# Tuning a minibinder against the molybdopterin synthase sulfur carrier subunit

The starting design is an 88-residue helical minibinder that lays its first two helices across strands and loops of its target, the molybdopterin synthase sulfur carrier subunit.

Target: MPEVTVRYWAAAKAAAGVAEEPFDAATLADALAAVRARHPGELTRVLRRCSFLIDGDPVGTRGHETVPLADGGTVEVLPPFAGG

Starting design: MSREERRRRNVRRFQDIMDNMARPIALLARVIAKLLAAPPSEEKRRLARFFYGLRVAYARGRPRMKRLFREALERGDLEGMRRVMAEQ

In silico complex, binder last:
Amino acid sequence: MPEVTVRYWAAAKAAAGVAEEPFDAATLADALAAVRARHPGELTRVLRRCSFLIDGDPVGTRGHETVPLADGGTVEVLPPFAGG
Amino acid sequence: MSREERRRRNVRRFQDIMDNMARPIALLARVIAKLLAAPPSEEKRRLARFFYGLRVAYARGRPRMKRLFREALERGDLEGMRRVMAEQ
Repeated sequence: MPEVTVRYWAAAKAAAGVAEEPFDAATLADALAAVRARHPGELTRVLRRCSFLIDGDPVGTRGHETVPLADGGTVEVLPPFAGG
Repeated sequence: MSREERRRRNVRRFQDIMDNMARPIALLARVIAKLLAAPPSEEKRRLARFFYGLRVAYARGRPRMKRLFREALERGDLEGMRRVMAEQ
């Protein structure tokens, strides 16, 4: 099982209460499910609106179940900024 | 927790949010550069436009949030302060 770092920015960092934390996950979907399980409140709500980067690469429109994670990799969690 | 303690906590949280917004701006610049350096494709162009828009939203939204938060703080409006912080 890959160990990955999930890094939170802006509103996601505020909701998580930490800048980053490790998870064991093979896919983006598994990582995000683990994040939701650990943070069932505000961060779970914020995640619905976030974009994700895998080692600096955008996920785009790919289904999260199809996005593999590498051991030592990083998932960046970027909430949208709707401007008001 | 007292009202004054809640106000101080909101100010600290807002400062953290503002500091943390600068890092996404730099990160998004690198993502955009990487997409533009890759072989051109319709997907890459769409992603570059999307992340450019997101970067612009952060850059424009930060000063707007500062103004709104300051106004709520001046009113003593704890709920308004929280509402501004939730907008990102």

Helix 1 covers the target's Trp9, Leu53 and Leu78, and its Lys34 forms a salt bridge with target Asp57. Helix 2 reaches from the target's Pro58 to its Pro79–Gly83 stretch. All structures and binding changes here are computed predictions, not observations.

## Round 1: Glu87 to Met

Binder Glu87, in helix 3, only grazes target Ala82. The swap is expected to strengthen the complex greatly and is carried forward. Met87 makes a backbone-to-backbone hydrogen bond with target Gly83, and binder Leu28 now meets target Leu78. An uncharged side chain probably settles more easily against the target's glycine-rich tail.

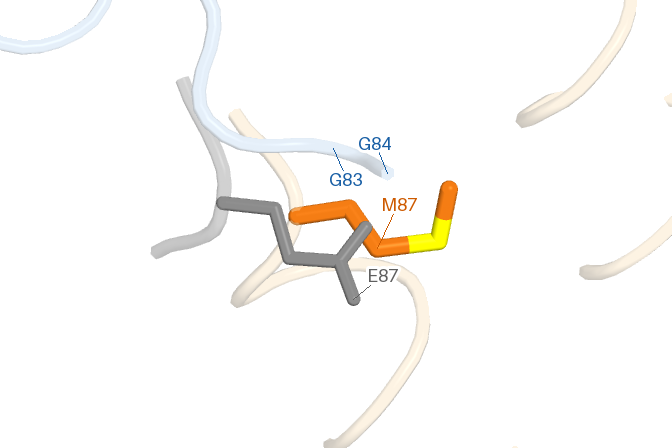
Glu87 to Met beside target Gly83 and Gly84, with the old side chain gray, the new one orange and target residues blue. Only one of the repeated predictions is pictured each time, with dashes for its possible hydrogen bonds; the discussion ignores those that don't recur across predictions.

## Round 2: Leu28 to Ala

Binder Leu28, in helix 1, rests against target Leu78. Honestly, the mutant looks like a big step backward in the prediction. No reliable bound pose emerges. Alanine may leave a hydrophobic gap at the interface or within the binder.

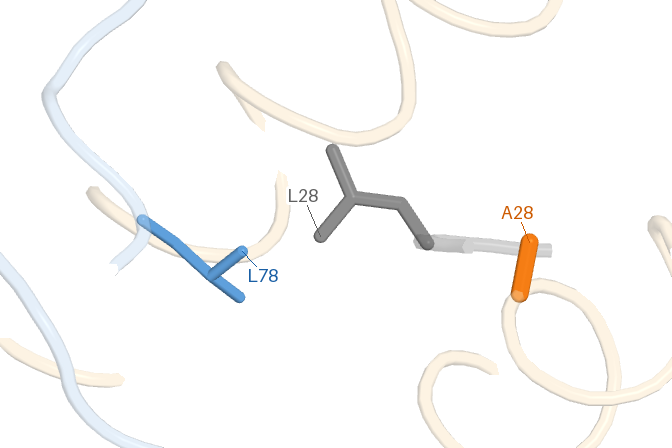
Leu28 to Ala, with target Leu78.

## Round 3: Arg3 to Asp

Binder Arg3, early in helix 1, has no lasting target contact. Judged against the best design so far, the swap improves predicted binding, so it stays. Asp3 makes no steady contact either, though binder Asn20 gains a hydrogen bond to the backbone of target Ala10. The benefit may be indirect, since negative charge suits a helix's N-terminal end.

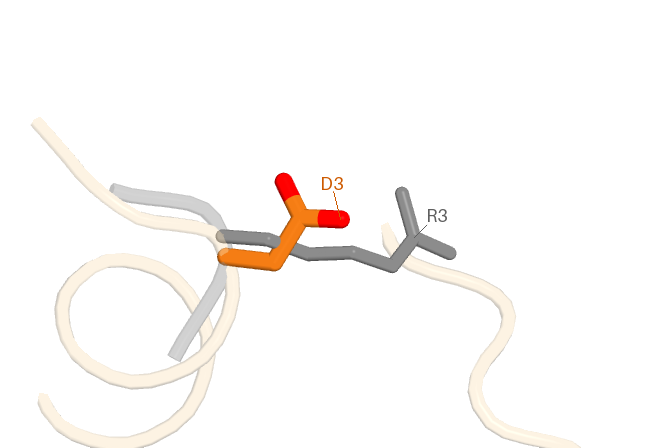
Arg3 to Asp, with the old binder overlaid on the new pose and no target residue nearby.

## Round 4: Phe51 to His

Binder Phe51, in helix 2, lies against target Ser51 and Pro58. Histidine is expected to weaken the complex severely. The binder cannot be placed with confidence, probably because a smaller, polar ring suits this largely nonpolar patch poorly.

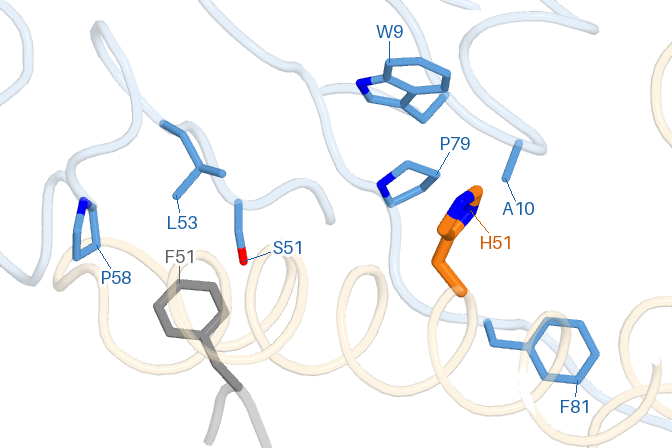
Phe51 to His overlaid on the earlier pose, with target residues including Ser51, Leu53 and Pro58.

## Round 5: Gln15 to Arg

Binder Gln15, in helix 1, has no steady partner on the target. The modelled mutant looks like a wash, so glutamine stays. Arginine finds no partner either, which likely explains the indifference.

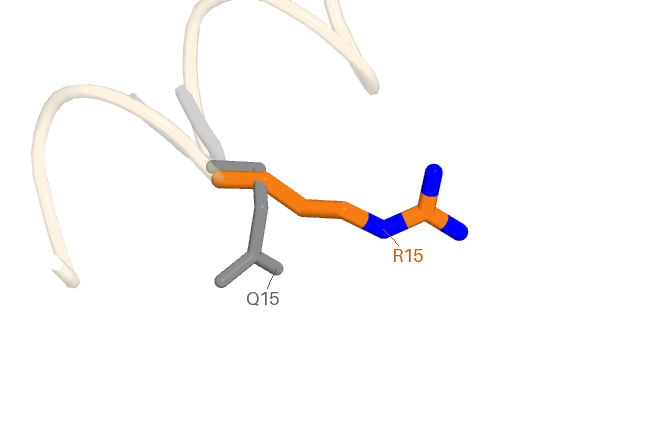
Gln15 to Arg, with no target residue close enough to draw.

## Round 6: Leu54 to Ile

Binder Leu54, in helix 2, sits on target Pro80. Against the best design so far, the swap diminishes predicted binding. Ile54 only brushes target Ser51, Pro79 and Pro80, and binder Asn20 loses its hydrogen bond to target Ala10. Branching closer to the backbone seems to spoil the fit.

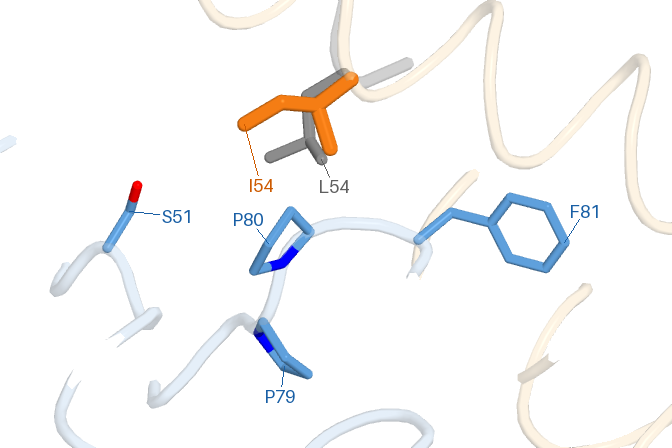
Leu54 to Ile, with target Ser51, Pro79, Pro80 and Phe81.

## Round 7: Leu47 to Phe

Binder Leu47, in helix 2, contacts Gly60 in a target loop. Expect a much weaker complex from this swap. No dependable pose is found; perhaps the rigid ring cannot fit so near the target's backbone.

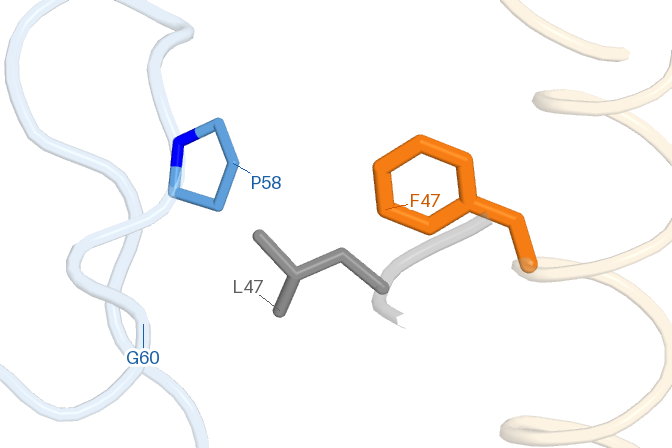
Leu47 to Phe overlaid on the earlier pose, with target Pro58 and Gly60.

## Round 8: Ala57 to Leu

Binder Ala57, in helix 2, nestles against target Phe81. Frankly, the computed result looks like a major step backward. Despite its size, Leu57 hardly meets that ring, suggesting that the extra bulk cannot be put to use here.

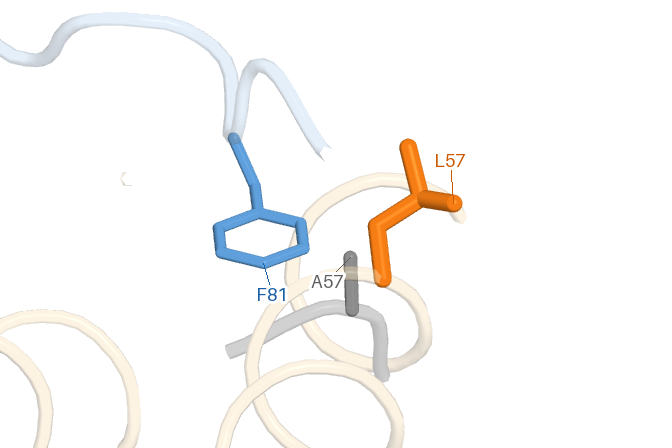
Ala57 to Leu, with target Phe81.

## Round 9: Ala57 to Asp

This swap replaces the same methyl group beside target Phe81 with a short acidic side chain. Relative to the best design so far, predicted binding is about unchanged, and alanine stays. Asp57 also just skims the ring, so reduced contact alone cannot explain leucine's result. Size may matter more than polarity.

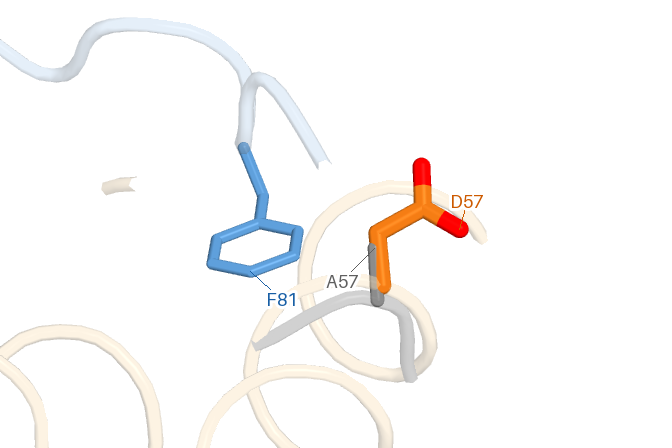
Ala57 to Asp, with target Phe81.

## Round 10: Leu47 to Ile

Binder Leu47, against target Gly60, now becomes its isomer. The swap is expected to weaken the complex sharply. No convincing pose forms. With size and hydrophobicity nearly the same, shape is the likely cause.

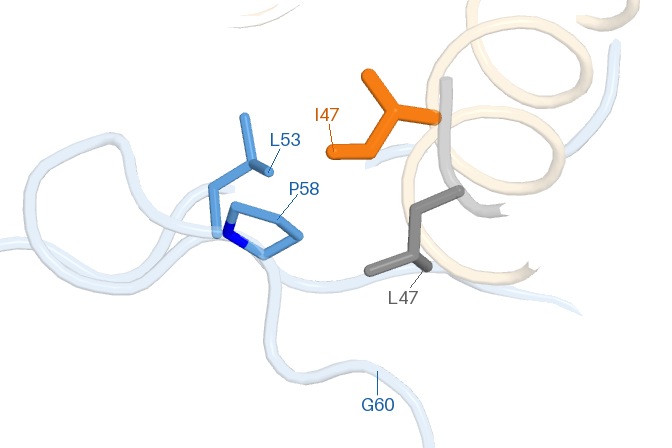
Leu47 to Ile overlaid on the earlier pose, with target Leu53, Pro58 and Gly60.

## Round 11: Gln88 to Trp

Gln88, the binder's last residue, touches target Ala11. As modelled, the mutant looks like a step backward. Trp88 lies against target Ala10 and Phe81 and makes a backbone hydrogen bond with Ala11, but binder Asn20 lets go of target Trp9, Ala10 and Lys13. The local gain may cost helix 1 its seating.

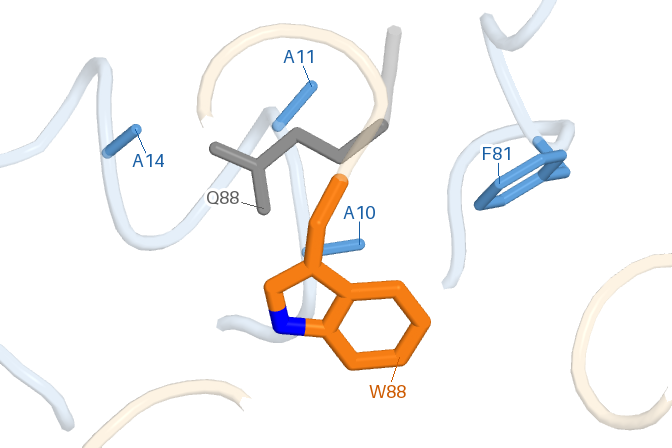
Gln88 to Trp, with target Ala10, Ala11, Ala14 and Phe81.

## Round 12: Glu43 to Gly

Binder Glu43, in helix 2, makes only glancing contact with target Gly60 and Thr61. Compared with the best design so far, predicted binding drops steeply. The pose becomes uncertain, which such slight contacts hardly explain. Glycine's flexibility may destabilize the helix.

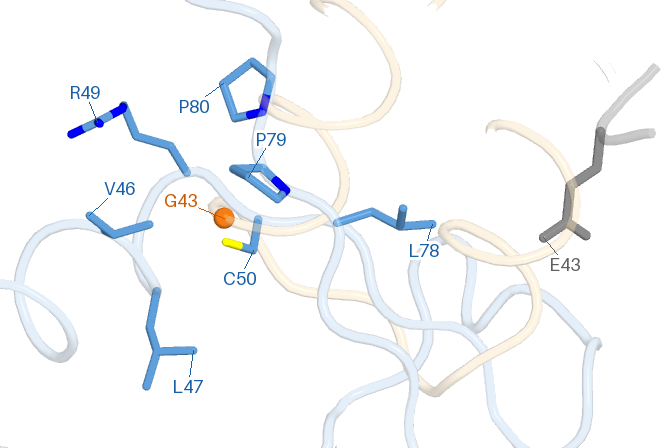
Glu43 to Gly overlaid on the earlier pose, with target residues including Arg49, Cys50, Leu78 and Pro80.

## Round 13: Leu47 to Glu

Here binder Leu47, next to target Gly60, gives way to a charged residue. The complex is expected to weaken, though less than with phenylalanine or isoleucine. Glu47 leans on target Pro58, while binder Asn20 and Pro24 lose some contacts. A flexible chain may be easier to accommodate here than an ill-shaped hydrophobic one.

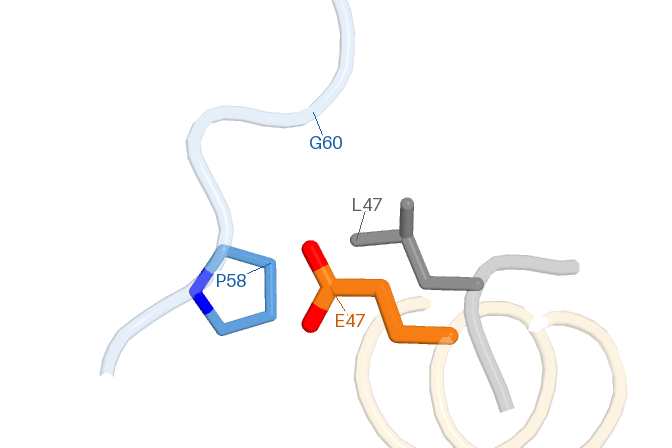
Leu47 to Glu, with target Pro58 and Gly60.

## Round 14: Pro24 to Thr

Binder Pro24, in helix 1, presses against target Trp9 and Leu78. Honestly, the predicted mutant looks like an improvement, and it is kept. Thr24 contacts target Ala10 and hydrogen-bonds to its backbone, while binder Asn20 shifts its hydrogen bond to target Lys13. Threonine offers hydrogen-bond donors that proline lacks, and removing proline may also relax the helix.

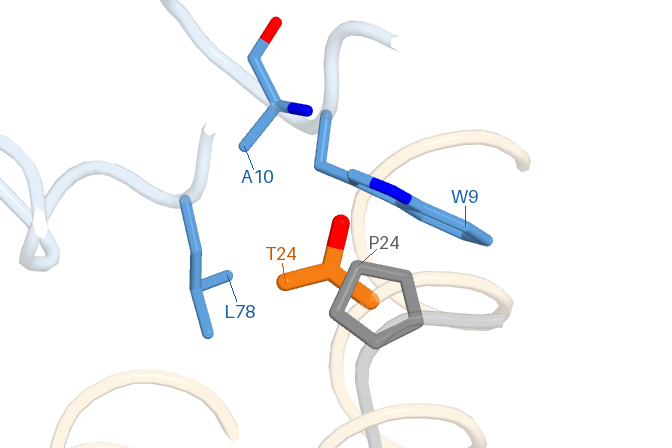
Pro24 to Thr, with target Trp9, Ala10 and Leu78.

## Round 15: Asn10 to Tyr

Binder Asn10, in helix 1, makes no persistent target contact. Judged against the best design so far, the swap brings no real change in computed binding and is dropped. Tyr10 apparently stays outside the interface too.

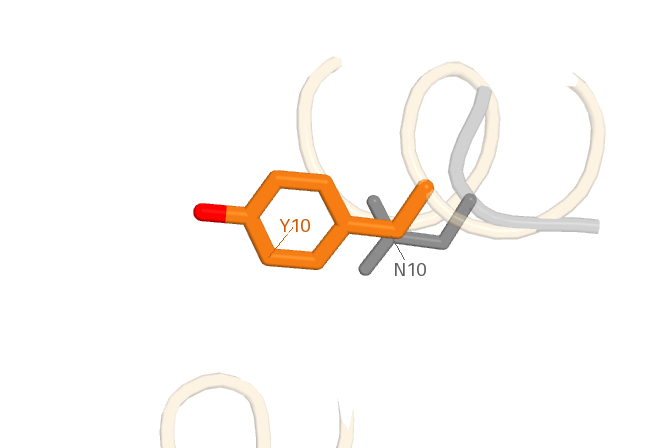
Asn10 to Tyr, with no target residue nearby.

## Round 16: Leu28 to Glu

Binder Leu28 touches target Leu78 in the best design so far. Glutamate is expected to weaken the complex drastically. As with alanine, no trustworthy pose results, suggesting that this position needs both bulk and nonpolar character.

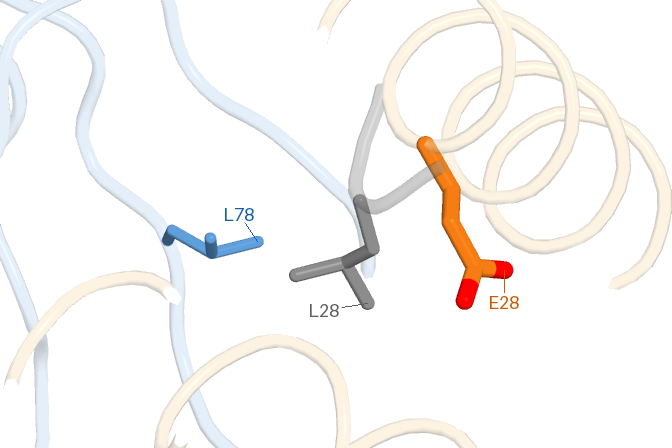
Leu28 to Glu overlaid on the earlier pose, with target Leu78.

## Round 17: Arg9 to Glu

Binder Arg9, in helix 1, has no stable contact with the target. In the prediction, the mutant looks like a wash, so arginine remains. Glu9 is equally unengaged, presumably why reversing the charge matters little.

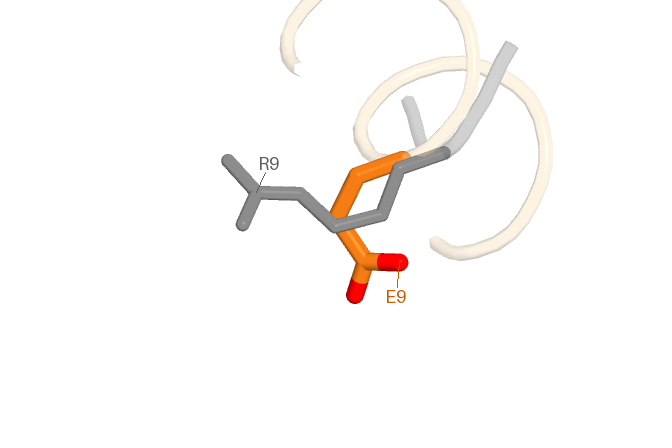
Arg9 to Glu, with no target residue in range.

## What this target wants

The best design overall carries Glu87 to Met, Arg3 to Asp and Pro24 to Thr, and is predicted to bind far better than the start.

Final design: MSDEERRRRNVRRFQDIMDNMARTIALLARVIAKLLAAPPSEEKRRLARFFYGLRVAYARGRPRMKRLFREALERGDLEGMRRVMAMQ

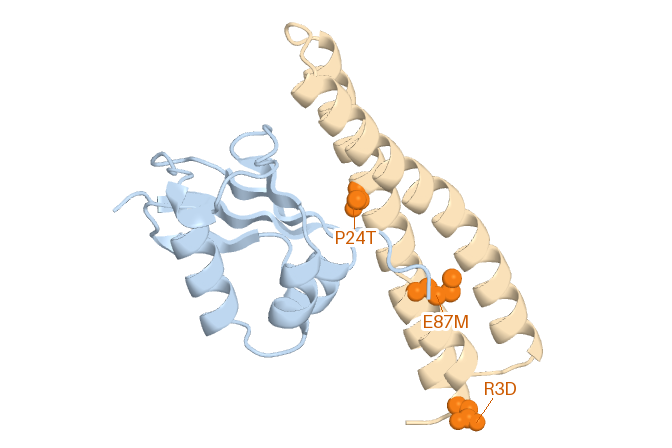
The final complex, with the target pale blue, the binder pale orange and the changed side chains as orange spheres.

The predictions favor a closely fitted nonpolar face over the target's Leu53, Pro58, Leu78 and Pro80. On the binder, that means leucine at 28, 47 and 54 and phenylalanine at 51. Beside target Phe81, binder position 57 tolerates a short side chain, either alanine or aspartate. Binder Leu27, Tyr58 and the Lys34 salt bridge also belong to the modelled interface, though no swap tests them.

The predictions also favor hydrogen bonds to the target's backbone, with binder Thr24 reaching target Ala10 and the uncharged binder Met87 pairing its backbone with target Gly83. Away from the interface, aspartate is preferred at binder position 3, while the swaps at 9, 10 and 15 make little difference.

On the binder, they argue against shrinking or charging Leu28, making Phe51 polar, reshaping Leu47 or Leu54 even to isoleucine, putting bulky residues at 57 or 88, and placing glycine at 43.